# Substitutions across a nanobody interface on a Parcubacteria nucleotidyltransferase domain

## The target and its site

The target is the polymerase beta nucleotidyltransferase domain-containing protein from the Parcubacteria group; the sequence may be one domain of it.

Target sequence: MLNLTEEQKTRLKVVAEKYSLKFVVAHGSYATGKEHKGSDLDIAVLGIKEIPFHKQLELHGDLANIFGDNEIRELDLKELNKTDALFRYLVVRDGVLLCGNNADYEEFKAYARRDFELSKDLFDLEELLVKKQNKLLHRAYA

The binder is a nanobody, a single antibody domain that reaches its target mainly through three loops, CDR1 to CDR3.

Starting nanobody sequence: QVQLVESGGGLVQAEGSLRLSCLVSGDAFSGAIVGWYRQAPGKQREFVARISSTGYIIYADSVRGRFTISKDNSKKTLYLQMGSLQPEDTAVYYCRLRYYDEYWGQGTQVTVSS

Residues are numbered sequentially along each chain, not by an antibody scheme. Structures and binding outcomes alike are computational estimates, and nothing here has been measured.

The target site combines two surfaces. One is rich in acids: Asp40, Asp42, Asp69, Glu71, Glu74, Asp76 and Asp84. The other is largely nonpolar and helical, with Phe53, Leu57, Ala64, Leu86, Phe87 and Leu90, and His60 and Gln56 nearby. Lys78 adds a positive charge. In the starting model, binder Arg50, Arg96 and Arg98 face the acids, while Tyr56 and Tyr100 cover nonpolar ground.

Each trial is compared with the parent, the best design so far.

## Arginines and CDR1 at the acidic surface

Trial 1 makes the substitution p.Arg96Thr in CDR3, and it is strongly disfavored by the calculation. In the parent, Arg96 forms a salt bridge with target Glu74. The variant has no reliably predicted placement, so its contacts cannot be read. Threonine is uncharged and cannot replace that salt bridge, which probably contributes to the loss. The parent stays.

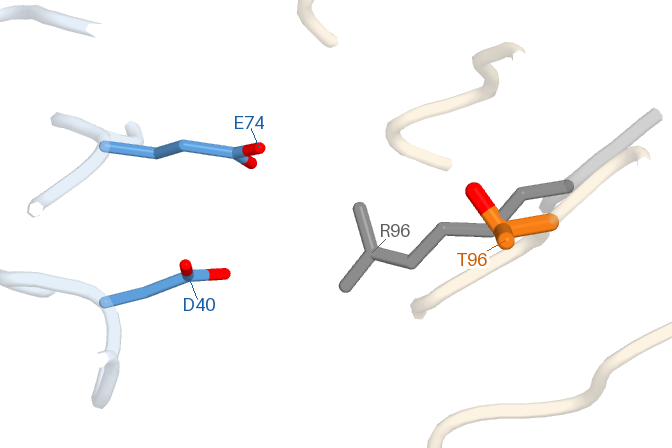
Close-up of p.Arg96Thr with target residues Asp40 and Glu74; the old side chain is gray, the new one orange and the target's residues blue. Dashes in these pictures mark polar contacts in a single prediction; a bond that most other predictions lack is treated as absent in the text.

Trial 2 combines p.Gly31Ala/p.Ser52Ala, in CDR1 and CDR2, and predicted affinity rises. Ala31 keeps the backbone hydrogen bond to target Lys78. Residue 52 has only slight contact before and after, losing its brush with Asp69 and Leu75 but keeping one with His60. Elsewhere, Arg98 gains a salt bridge with target Asp76, which may help, although binder Asp61 now sits near the like-charged Glu71. The pair does not show which alanine matters. This design becomes the parent.

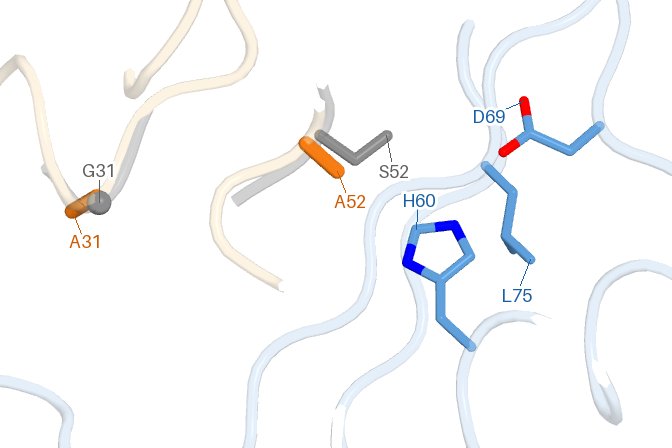
Close-up of p.Gly31Ala/p.Ser52Ala with target residues His60, Asp69 and Leu75.

Trial 3 tests p.Arg50Gln in CDR2, which is predicted to diminish binding greatly. Arg50 bridges target Asp69 and Glu74, packs against Glu74, and hydrogen-bonds to the backbone of Asn70. With glutamine, the model settles on no dependable placement. Glutamine is polar but neutral, so the likely cost is the loss of charge pairing with two acids. The parent is unchanged.

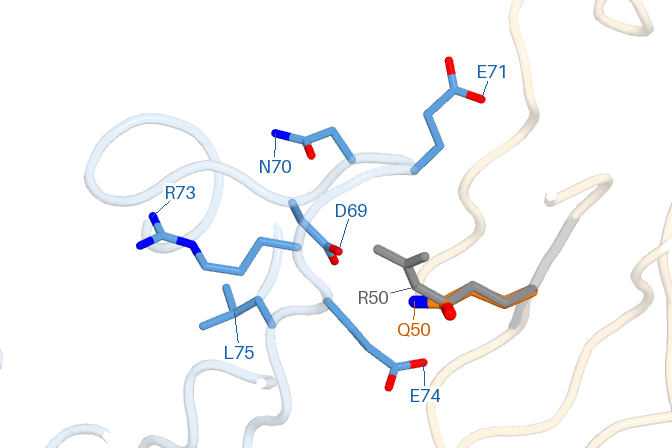
Close-up of p.Arg50Gln, laid onto the earlier design's pose, with target residues Asp69, Asn70, Glu71, Arg73, Glu74 and Leu75.

## The CDR3 tyrosine and the CDR2 turn

Trial 4 introduces p.Tyr99Ser in CDR3, and the calculation disfavors it. Tyr99 packs on target Lys78 and hydrogen-bonds to Asp84; Ser99 holds no lasting contact with the target. Neighboring Tyr100 also loses its packing on Leu86. Serine is probably too small to cover the same surface. The parent carries on.

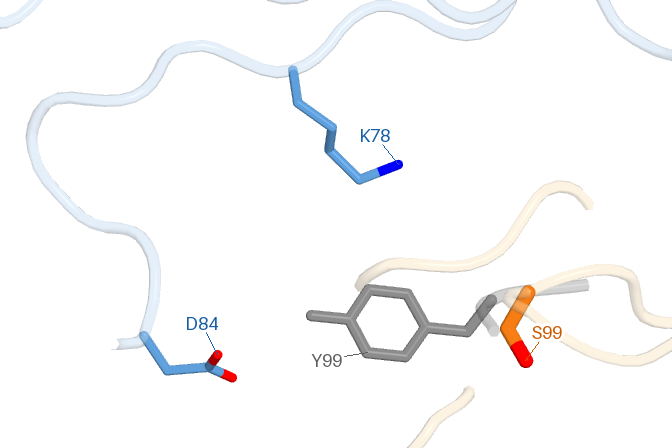
Close-up of p.Tyr99Ser with target residues Lys78 and Asp84.

Trial 5 pairs p.Gly55Glu/p.Arg96Gln, and predicted affinity falls. Glu55 gains packing on target Phe53, where Gly55 has only glancing contact. Gln96, however, loses the salt bridge with Glu74. Arg98 picks up a bridge to Glu74, yet Ala31 loses its hydrogen bond to Lys78 and Ile33 its packing on Glu74 and Asp76. The neutral residue at 96 is a plausible liability, but the two effects cannot be separated. The parent is kept.

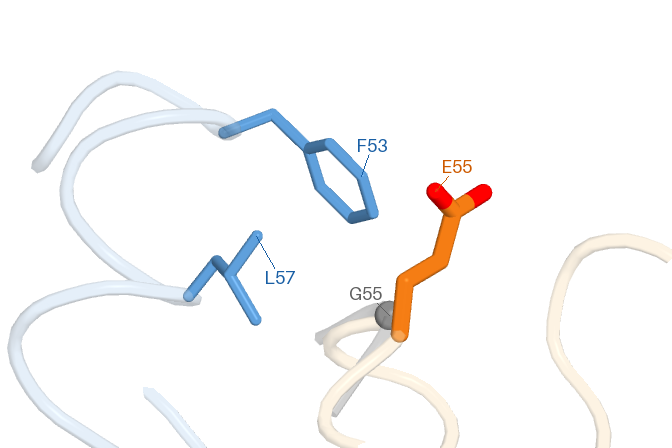
Close-up of p.Gly55Glu with target residues Phe53 and Leu57.

Trial 6 pairs p.Ser53Asp/p.Arg96Gln, and the result is a large predicted loss. Ser53 lightly touches target Phe53, Leu77 and Lys78 in the parent, while Arg96 bridges Glu74. No trustworthy placement emerges for the variant. Gln96 again lacks the charge to pair with Glu74, but how much Asp53 adds is unresolved. The parent remains in place.

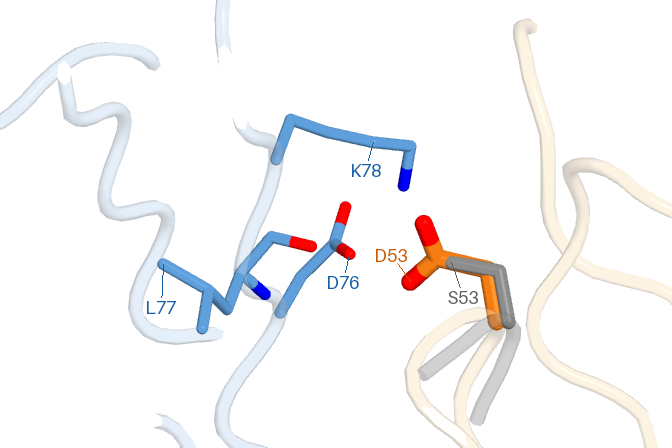
Close-up of p.Ser53Asp, laid onto the earlier design's pose, with target residues Asp76, Leu77 and Lys78.

## The nonpolar helices under CDR3 and CDR2

Trial 7 places an acid in CDR3 with p.Tyr100Asp, which is predicted to diminish binding. Tyr100 packs on target Leu86, Phe87 and Leu90, and hydrogen-bonds to Asp84 and to the backbone of Phe87. Asp100 keeps none of these contacts, and Tyr99 loses its hydrogen bond to Asp84. A charged side chain is likely a poor match for this nonpolar patch. The parent holds.

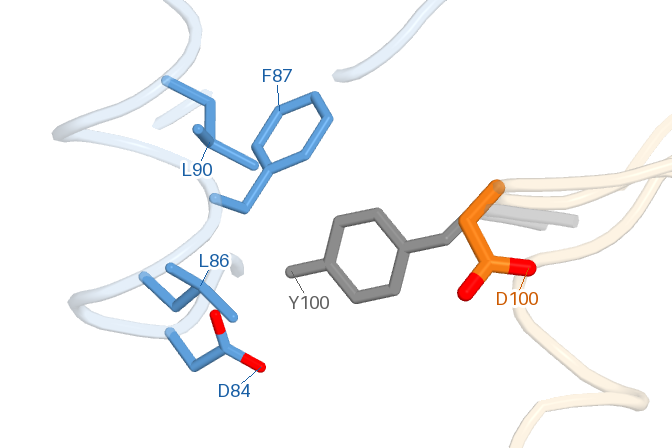
Close-up of p.Tyr100Asp with target residues Asp84, Leu86, Phe87 and Leu90.

Trial 8 makes p.Tyr56Asp in CDR2, and the calculation disfavors it by a wide margin. Tyr56 spreads over target Leu57, His60, Gly61, Ala64 and Asp69. The model cannot position the variant with confidence. Aspartate lacks the aromatic ring that covers this surface, a probable reason for the drop. The parent does not change.

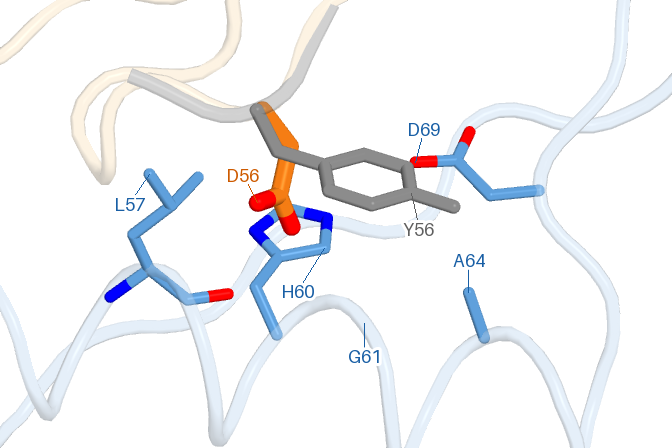
Close-up of p.Tyr56Asp, laid onto the earlier design's pose, with target residues Leu57, His60, Gly61, Ala64 and Asp69.

Trial 9 joins p.Arg50Gln/p.Thr54Gln in CDR2, and predicted affinity falls sharply. Arg50 has the acid-pairing role described in trial 3; Thr54 packs on target Gln56, His60 and Leu77 and hydrogen-bonds to His60. The variant's placement is again uncertain. Since p.Arg50Gln alone already gives a large loss, this result says little about glutamine at 54. The parent is retained.

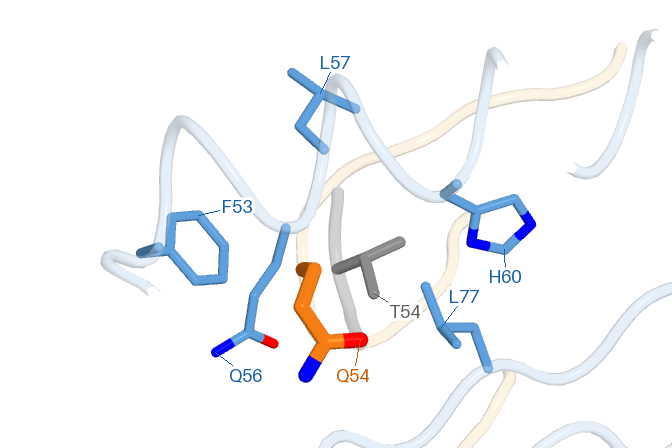
Close-up of p.Thr54Gln, laid onto the earlier design's pose, with target residues Phe53, Gln56, Leu57, His60 and Leu77.

Trial 10 combines p.Ala28Ile/p.Tyr100Leu, and the pair is favored by the calculation. Residue 28 has no lasting target contact before or after. Leu100 still packs on target Phe87 and Leu90, but gives up the packing on Leu86 and both hydrogen bonds of Tyr100. Tyr99 gains packing on Phe87. Leucine's nonpolar character suits this patch, though the pair does not isolate its effect. The new design is now the parent.

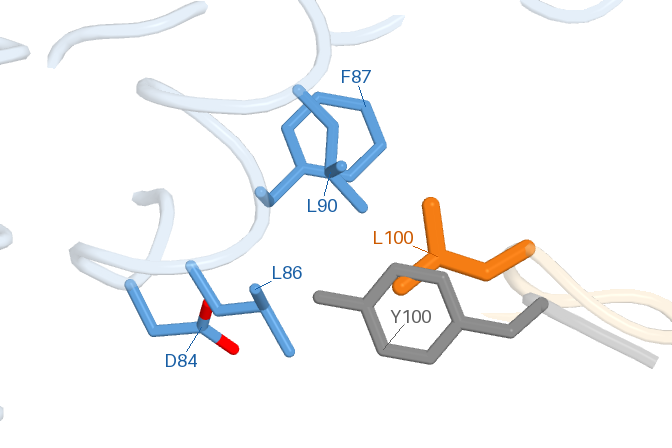
Close-up of p.Tyr100Leu with target residues Asp84, Leu86, Phe87 and Leu90.

## The CDR2 edge and its neighbors

Trial 11 trims a side chain in CDR2 with p.Ile58Val, which is predicted to boost binding. Val58 packs on target Asp69 and Asn70 just as Ile58 does. The gains lie elsewhere: Ala60 now packs on Glu71, and Arg98 adds a salt bridge with Glu74. The smaller side chain may let its surroundings settle closer, but the contacts do not prove this. The variant takes over as the parent.

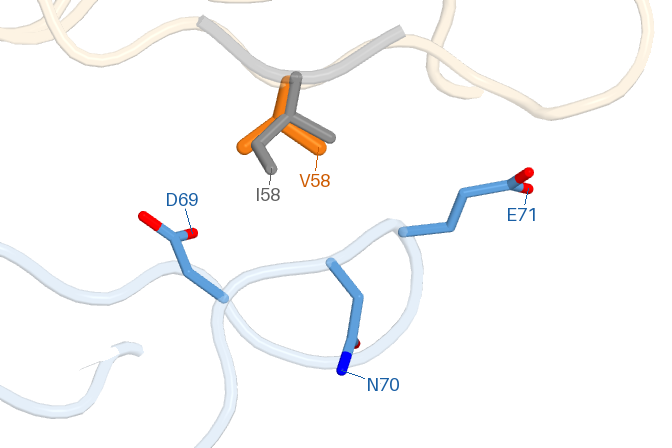
Close-up of p.Ile58Val with target residues Asp69, Asn70 and Glu71.

Trial 12 replaces two arginines through p.Arg50Leu/p.Arg96Leu, and predicted binding is greatly diminished. In the parent, Arg50 bridges target Asp69 and Glu74, and Arg96 bridges Asp40 and Glu74. The variant is modelled in a different pose, with Leu50 packing on target Leu118 and Leu96 making no lasting contact. Leucine cannot pair with acids, which probably weakens the original placement. The parent survives.

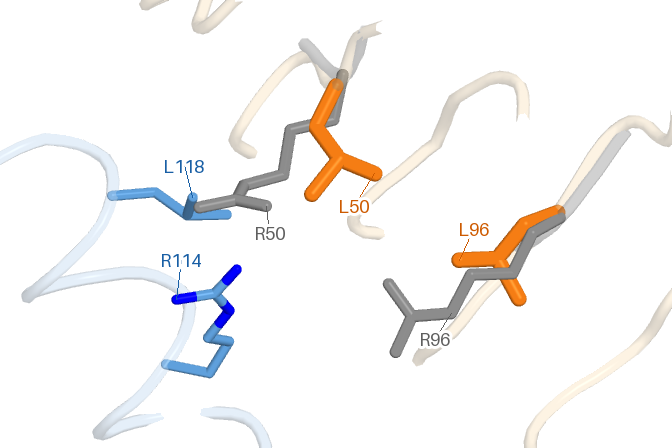
Close-up of p.Arg50Leu/p.Arg96Leu, with the old binder laid onto the new pose, and target residues Arg114 and Leu118.

Trial 13 enlarges and reshapes CDR1 with p.Ala31Leu/p.Ile33Leu, and predicted affinity is essentially unchanged. Leu31 keeps the backbone hydrogen bond to target Lys78, and Leu33 still packs on Glu74 and Asp76. Arg98 loses its bridge to Glu74. The preserved CDR1 contacts fit the flat result. The parent is not replaced.

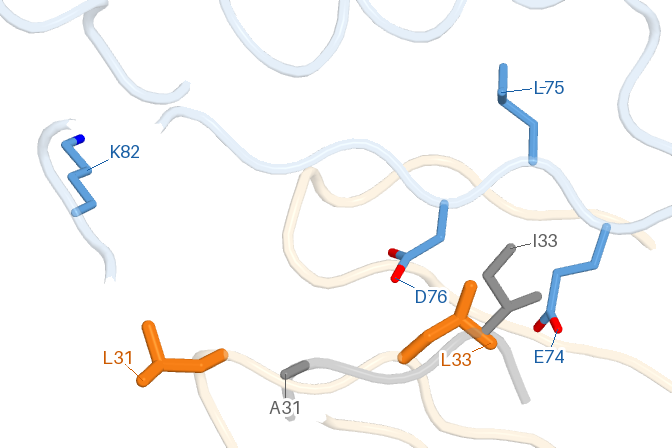
Close-up of p.Ala31Leu/p.Ile33Leu with target residues Glu74, Leu75, Asp76 and Lys82.

Trial 14 pairs p.Gly55Asp/p.Tyr59Arg in CDR2, and the calculation finds no meaningful difference. Asp55 gains packing on target Phe53. Arg59, like Tyr59, has only marginal contact with Glu71, and no salt bridge appears despite the opposite charges. These small changes are consistent with a neutral outcome. The parent is again carried forward.

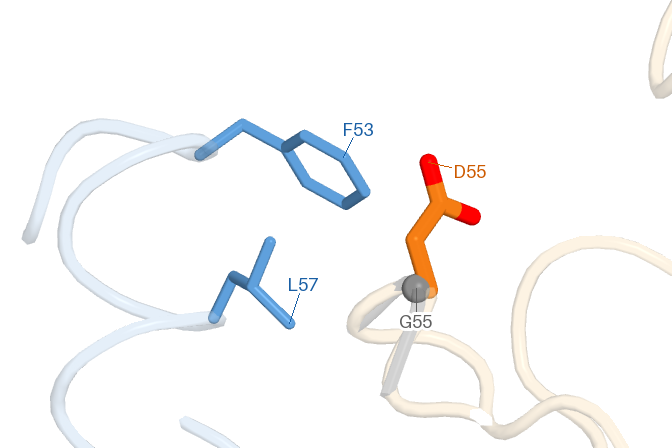
Close-up of p.Gly55Asp with target residues Phe53 and Leu57.

Trial 15 joins p.Tyr56Arg/p.Tyr99Phe, and a large loss is predicted. Arg56 forms a salt bridge with target Asp69 and packs on it and His60, but loses Leu57, Gly61 and Ala64. Phe99 keeps its packing on Lys78 and Phe87 without the hydrogen bond to Asp84. Val58 also loses packing on Asp69, and Arg98 its bridge to Glu74. The new salt bridge apparently does not repay the lost contacts, though the pair leaves each share unknown. The parent stands.

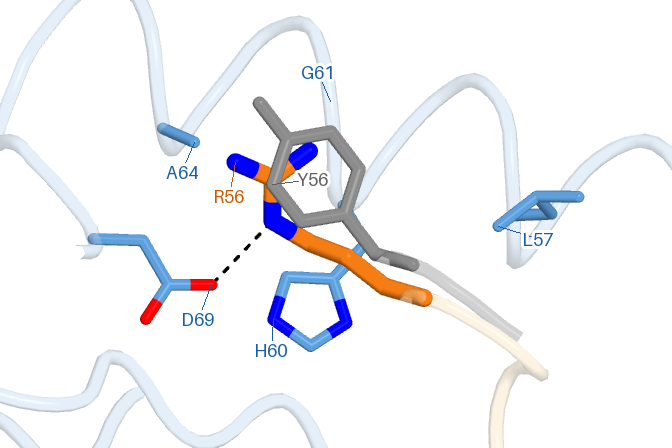
Close-up of p.Tyr56Arg with target residues Leu57, His60, Gly61, Ala64 and Asp69.

## The best design and what the site asks for

The best design is the one from trial 11. It carries p.Ala28Ile/p.Gly31Ala/p.Ser52Ala/p.Ile58Val/p.Tyr100Leu, and its predicted affinity is far higher than that of the starting nanobody.

Best design sequence: QVQLVESGGGLVQAEGSLRLSCLVSGDIFSAAIVGWYRQAPGKQREFVARIASTGYIVYADSVRGRFTISKDNSKKTLYLQMGSLQPEDTAVYYCRLRYLDEYWGQGTQVTVSS

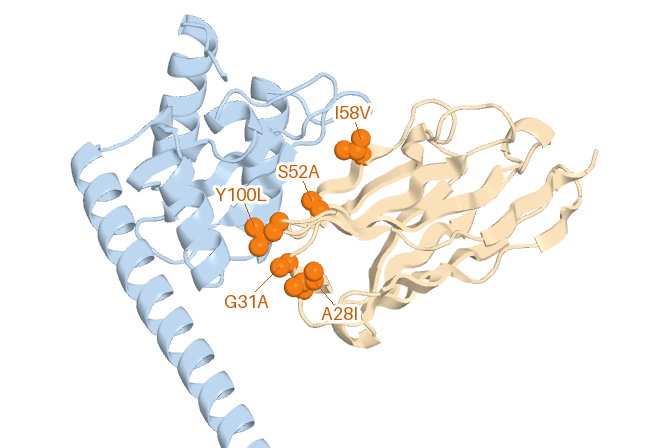
The whole final complex, with the target pale blue, the binder pale orange, and the side chains that differ from the start shown as orange spheres.

The predictions favor positive charge facing the target's acids. Arg50 is the clearest case: glutamine fails there alone, and leucine fails alongside a change at 96. Arg96 is also best kept, since threonine alone is costly and both pairs with glutamine, like the pair with leucine, lose ground. Arg98 bridges several acids in the final model, but is never varied.

Over the nonpolar helices, the predictions favor Tyr56, whose broad packing neither aspartate nor, in a pair, arginine replaces. Position 100 wants a nonpolar contact: aspartate is disfavored, while leucine appears in a favored pair. Tyr99 is worth keeping over serine; phenylalanine remains unresolved.

Elsewhere, valine is favored over isoleucine at 58. CDR1 tolerates leucine at 31 and 33 together, and the alanine pair at 31 and 52 is favored without showing which matters. Aspartate at 55 appears tolerable in its pair, whereas changes at 53 and 54 are never tested alone. Above all, the predictions advise against neutralizing Arg50 or Arg96, and against placing an acid at 56 or 100.